The surface covered by this nanobody lies on a helix-turn-helix domain-containing protein from Hymenobacter. It is made of helical segments and their adjoining loops, where acidic side chains sit beside a group of leucines and several accessible backbone groups. All structures and changes in binding described here are computational predictions, not experimental observations.

Target sequence: MPEIASEISKQRLRLGLTQQETADLSNVSVRLLRELEAGRANPGLRQLKKIADTLNLTLLLVPKTDEATGS

Starting nanobody: QVQLVESGGGLVQAGGSLRLSCAASGFIDNILLMRWYRQAPGKEREWVAAISLIRGSTYYADSVKGRFTISRDNAKNTVYLQMNSLKPEDTAVYYCNVLYRRRSGSYASYWGQGTQVTVSA

Residues are numbered sequentially along each chain, not by an antibody scheme. At the start, target E21 is surrounded by the binder's L33 and R35 in CDR1, W47 in the framework and A50 in CDR2. Target D24 receives hydrogen bonds from S52, R55 and Y59 of CDR2, while CDR3 reaches the target's L15, L17, L25, D53 and T54. Each design is made from, and compared with, the best one so far, called the template.

## Design 1: R101E/S104T

With R101E/S104T in CDR3, predicted binding is much weaker. In the template, R101 hydrogen-bonds to the backbone of target D53 and rests against target T54, while S104 only grazes target N56. The variant has no reliable placement on the target. A glutamate side chain cannot donate arginine's hydrogen bond and may be repelled by D53, although the effects of the two mutations cannot be separated.

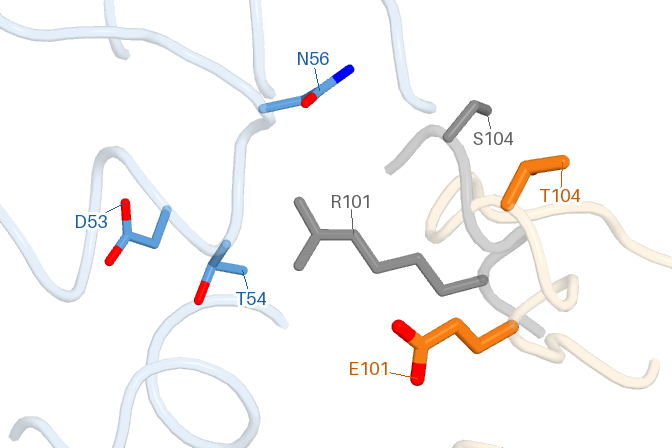
R101E/S104T overlaid on the template's pose near target D53, T54 and N56, with old side chains gray, new ones orange and target residues blue. Only one of the repeated predictions is pictured each time, with dashes for its possible hydrogen bonds; the description keeps to bonds found in a majority of the models.

## Design 2: S52N/Y107F

The pair S52N/Y107F is predicted to impair binding. S52 in CDR2 donates a hydrogen bond to target D24, and Y107 in CDR3 lies against target L15, L17 and L25 while bonding to the backbone of target T54. Asparagine is bulkier than serine, and phenylalanine lacks tyrosine's hydroxyl. Either could matter, but the modelled complex is too uncertain to show new contacts.

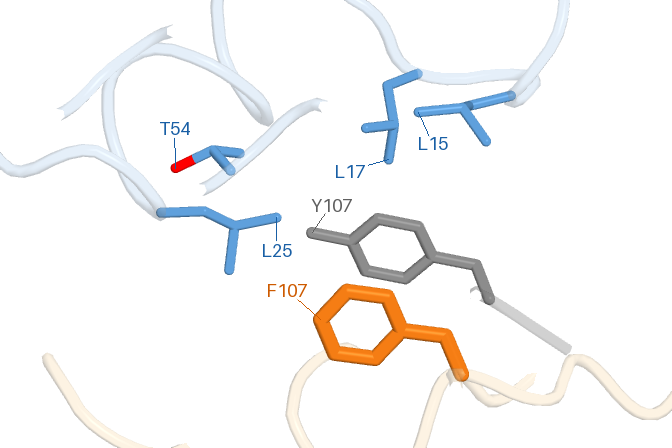
Y107F overlaid on the template's pose, with target L15, L17, L25 and T54.

## Design 3: L53V/Y59H

L53V/Y59H, both in CDR2, comes out ahead in the prediction and becomes the template. Binder position 53 makes no lasting target contact as either leucine or valine. H59 does what the tyrosine did, lying against target Q20 and D24 and hydrogen-bonding to D24.

The new contacts appear elsewhere: binder L33 meets target L25, binder W47 packs against target E21, and the backbone of binder Y60 bonds to target Q20. The smaller ring may let this face settle closer to the helix, but a contribution from V53 cannot be excluded.

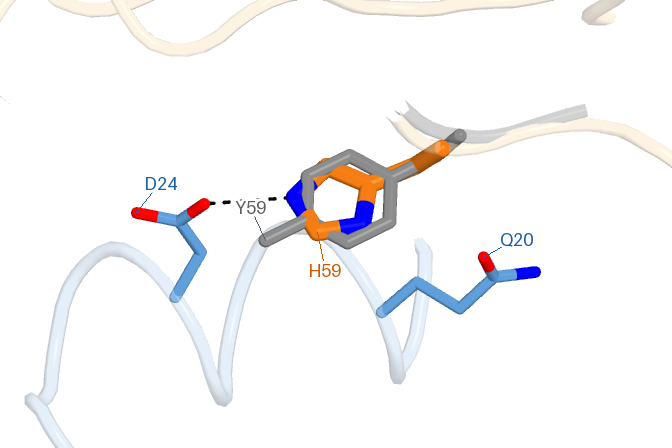
Y59H beside target Q20 and D24.

## Design 4: L99F

After L99F in CDR3, predicted affinity is higher, and the mutation is carried forward. The leucine scarcely reaches target L17, whereas phenylalanine packs against it, suggesting that the larger nonpolar side chain fills this space better. Other contacts shift too. The backbone of binder G105 gains a hydrogen bond to target N56, while binder L32 leaves target L25 and binder R101 loses its bond to the backbone of target D53.

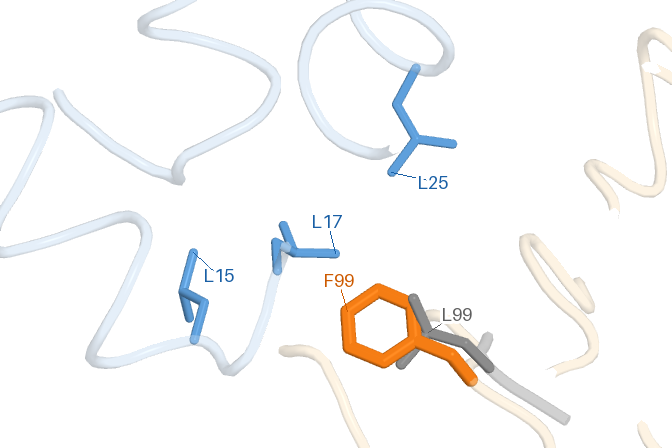
L99F with target L15, L17 and L25.

## Design 5: F99N

F99N, at the same position, lowers predicted affinity sharply. It removes the ring that covers target L17, and no well-defined binding mode remains. A short polar amide is probably a poor partner for leucine, since it offers less nonpolar surface and is costly to withdraw from water.

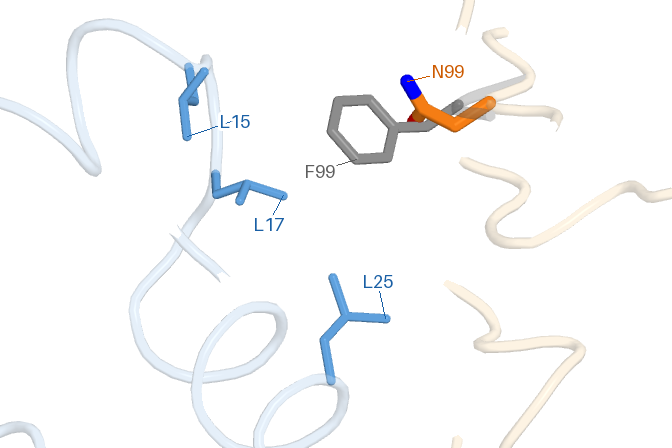
F99N overlaid on the template's pose, with target L15, L17 and L25.

## Design 6: S52Y

Predicted binding with S52Y in CDR2 is far weaker. Serine holds its hydroxyl close to the backbone, where it bonds to target D24. Tyrosine also has a hydroxyl, but carries it at the far end of a large ring. The variant cannot be placed with confidence, plausibly because the ring crowds the target helix and overshoots the aspartate.

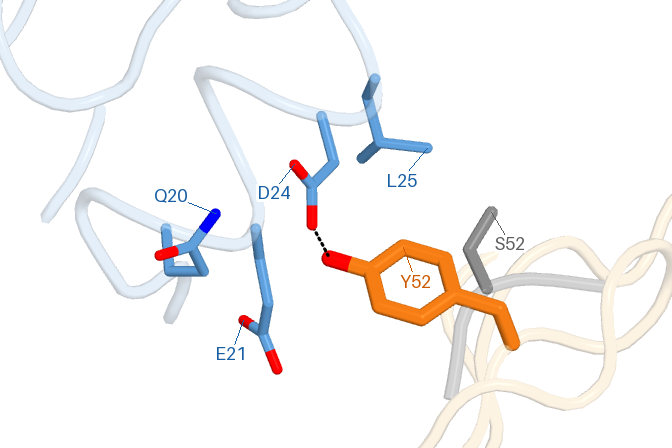
S52Y with target Q20, E21, D24 and L25.

## Design 7: R35Y/S57L

R35Y/S57L comes out far behind in the prediction. R35 in CDR1 forms a salt bridge with target E21 and a hydrogen bond to the backbone of target G16, while S57 in CDR2 bonds to target D24. The mutations remove a positive charge at one site and a hydroxyl at the other, leaving no dependable arrangement of the complex. Losing the salt bridge is a likely cost, though this pair does not isolate it.

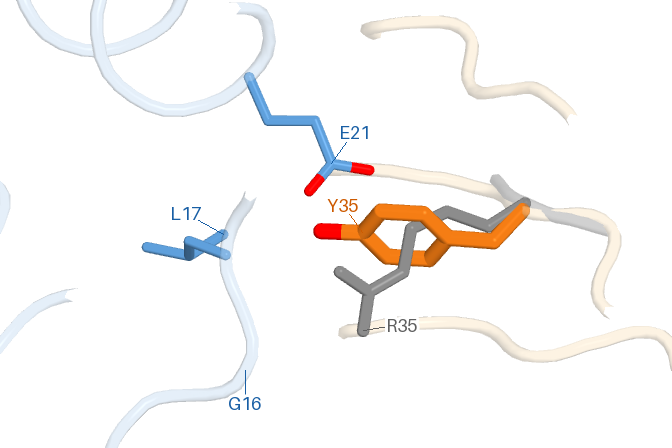
R35Y overlaid on the template's pose, with target G16, L17 and E21.

## Design 8: I28T/F99L

Combining I28T in CDR1 with F99L in CDR3 is predicted to impair binding severely. F99L gives up the ring against target L17, whereas I28 has no persistent target contact. Earlier templates have a defined interface with L99, yet this variant does not, so the reversal alone seems insufficient. I28 may help to shape CDR1, but the contacts do not explain the size of the loss.

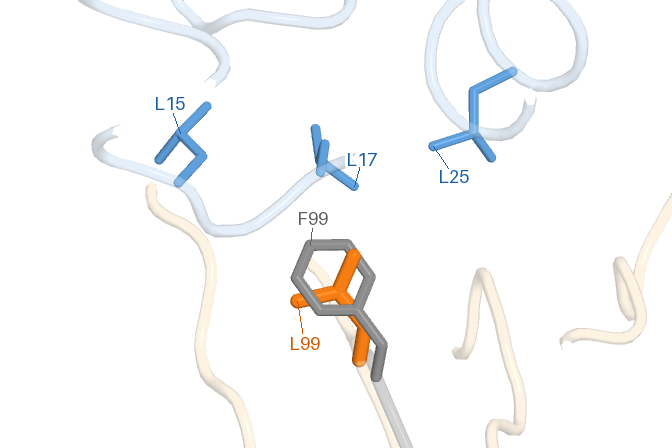
F99L with target L15, L17 and L25.

## Design 9: R35K

With R35K alone, predicted affinity is much lower. Lysine keeps the positive charge that faces target E21, but the binder's position on the target becomes uncertain. Arginine's longer side chain ends in a flat group with several hydrogen-bond donors, which engages both E21 and the backbone of target G16. That reach and geometry appear to matter beyond charge.

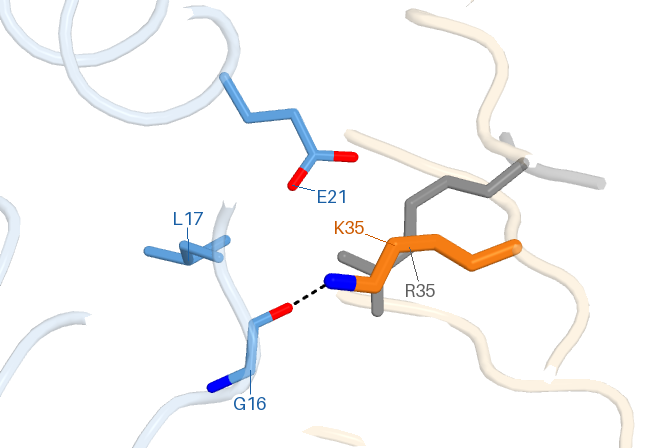
R35K with target G16, L17 and E21.

## Design 10: L33P/R55V

L33P/R55V makes predicted binding far weaker. L33 in CDR1 rests on target E21 and L25. R55 in CDR2 forms a salt bridge with target D24, bonds to its backbone and touches target N27. Proline may distort the binder's backbone, and valine can supply neither of arginine's polar interactions. With no trustworthy structure for the variant, either or both may be responsible.

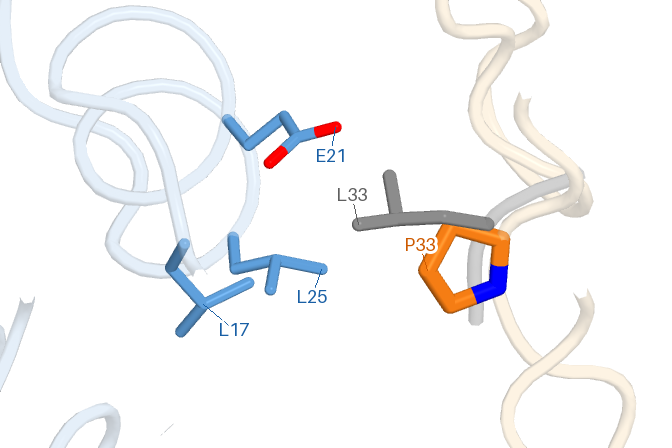
L33P overlaid on the template's pose, with target L17, E21 and L25.

## Design 11: R35A

The single mutation R35A is predicted to impair binding greatly. A methyl group can replace neither the salt bridge to target E21 nor the bond to target G16, and the model finds no convincing complex. Together with the lysine result, this suggests a specific need for arginine here.

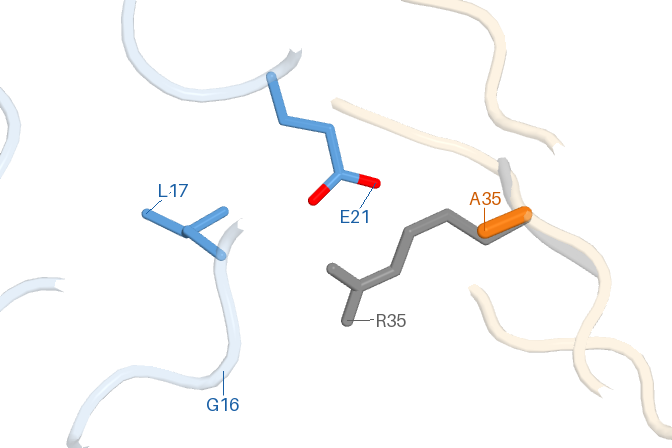
R35A overlaid on the template's pose, with target G16, L17 and E21.

## Design 12: Y107F

On its own, Y107F in CDR3 comes out behind in the prediction. The ring still lies against target L15, as the template's tyrosine does, but the hydrogen bond to the backbone of target T54 is gone. Because the side chains differ only by a hydroxyl, that bond is the likely reason tyrosine is preferred.

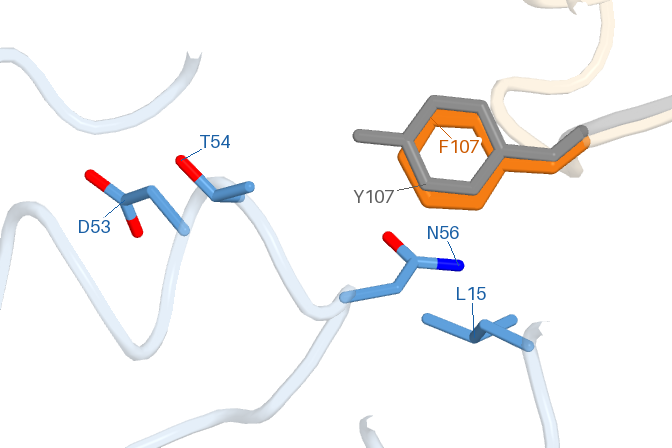
Y107F with target L15, D53, T54 and N56.

## Design 13: L33I

For L33I in CDR1, predicted affinity is far lower. Leucine fits against target E21 and L25, while its isomer yields no reliable binding geometry. Isoleucine is similarly hydrophobic but branches nearer the backbone, so the position probably selects for shape as well as nonpolar character.

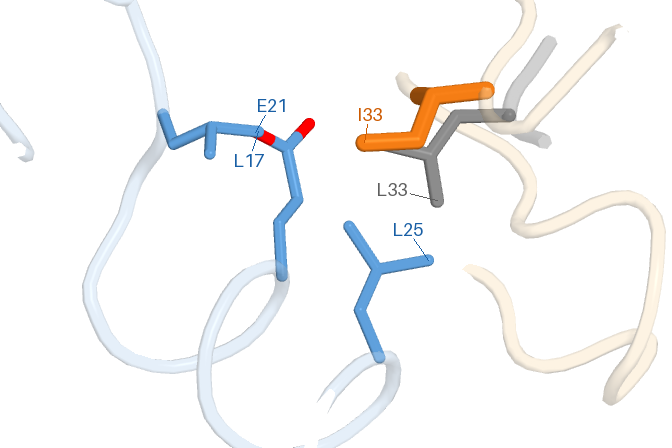
L33I with target L17, E21 and L25.

## Design 14: R35Y/R55Q

R35Y/R55Q falls far behind the template in the prediction. It removes two salt bridges, from binder R35 to target E21 and from binder R55 to target D24, and the complex is no longer well defined. Tyrosine and glutamine can form hydrogen bonds but cannot balance acidic charge. Since every other replacement of R35 also fares badly, the separate cost of R55Q is unknown.

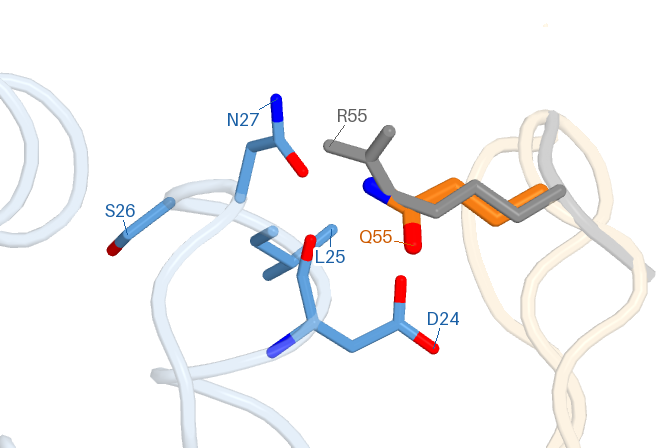
R55Q overlaid on the template's pose, with target D24, L25, S26 and N27.

## Design 15: S106G

S106G in CDR3 leaves predicted binding essentially unchanged and is not carried forward. Serine only brushes target N56, and glycine makes no regular contact. The backbone hydrogen bond from binder G105 to N56 also disappears, which suggests that it contributes little or that its loss is offset.

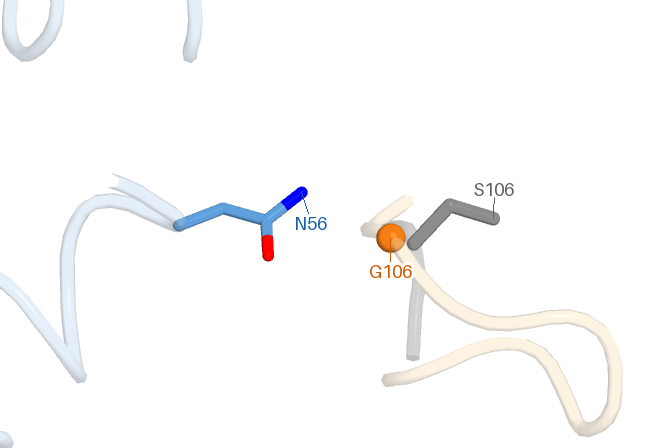
S106G near target N56.

## Design 16: S57V

S57V in CDR2 is predicted to improve binding and enters the template. Serine's hydrogen bond to target D24 gives way to valine packing against the same residue. Binder H59 also gains contact with target E21, while binder R55 no longer packs against target N27.

D24 still has polar partners in the binder's S52, R55 and H59. A further donor may therefore be worth less than a compact nonpolar neighbor that helps shield those interactions from water.

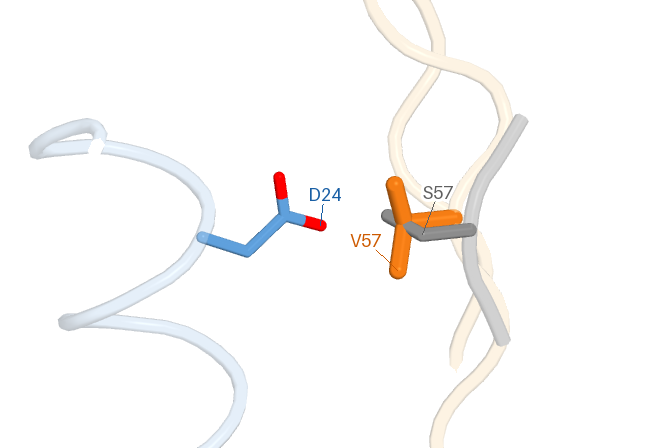
S57V beside target D24.

## Design 17: S52N

With S52N alone, predicted binding is weaker. Asparagine keeps a hydrogen bond to target D24 and adds packing against it, so the contacts do not account for the loss. In light of the tyrosine result, a reasonable inference is that this CDR2 position has little room for a donor larger than serine.

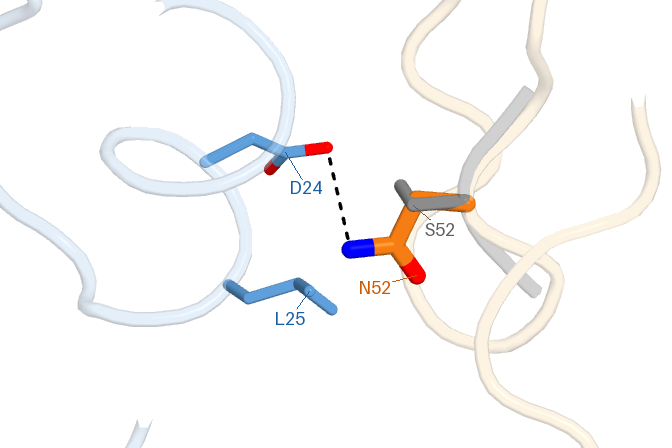
S52N with target D24 and L25.

## Design 18: I54G

Predicted affinity is about the same after I54G in CDR2, and the template stays as it is. Neither residue makes sustained contact with the target, consistent with a side chain that contributes little to recognition despite sitting next to binder R55.

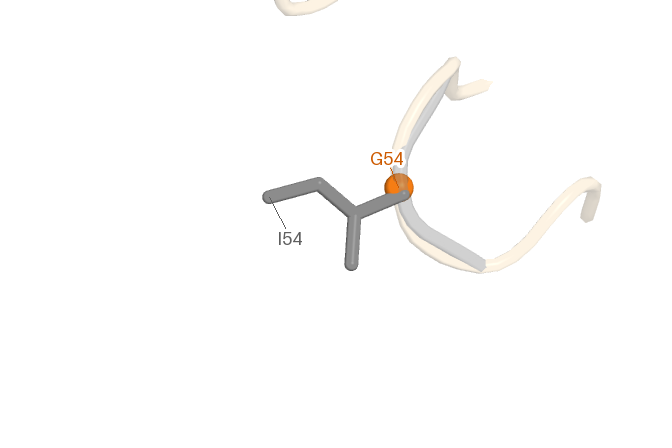
I54G, with no target residue near enough to be drawn.

## What the target wants from a binder

The best design overall is design 16, which carries L53V/S57V/Y59H/L99F. Its predicted binding is much stronger than that of the starting nanobody, and its interface is modelled with confidence.

Final nanobody: QVQLVESGGGLVQAGGSLRLSCAASGFIDNILLMRWYRQAPGKEREWVAAISVIRGVTHYADSVKGRFTISRDNAKNTVYLQMNSLKPEDTAVYYCNVFYRRRSGSYASYWGQGTQVTVSA

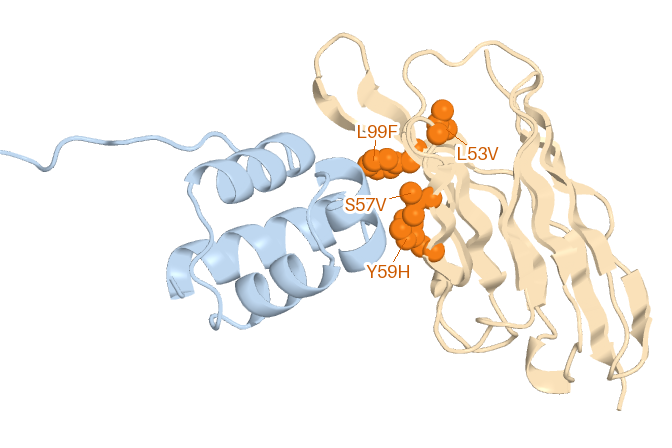
The whole final complex, with the target pale blue, the binder pale orange and the side chains that differ from the start as orange spheres.

The predictions favor a binder that encloses the target's E21 and D24 with closely fitted partners. For E21, this means arginine at binder position 35, which also reaches the backbone of target G16, and leucine at 33, with binder W47 and A50 completing the enclosure. For D24, it means a small donor, serine, at binder position 52 and a compact nonpolar valine at 57. Binder R55 and H59 add a salt bridge and a hydrogen bond, although neither position is tested alone.

At the target's leucines, the predictions favor aromatic side chains from CDR3: phenylalanine at 99 against target L17, and tyrosine at 107 against target L15, with its hydroxyl available to the backbone of target T54. Binder R101 and G105 bond to target N56 in the final model, and binder positions 54 and 106 tolerate glycine.

The changes to avoid, on these predictions, are replacing binder R35, enlarging S52, putting a small polar residue at 99 and removing the hydroxyl of Y107. Even lysine at 35 and isoleucine at 33 are strongly disfavored, which suggests that the partners of target E21 must match it in shape as well as chemistry.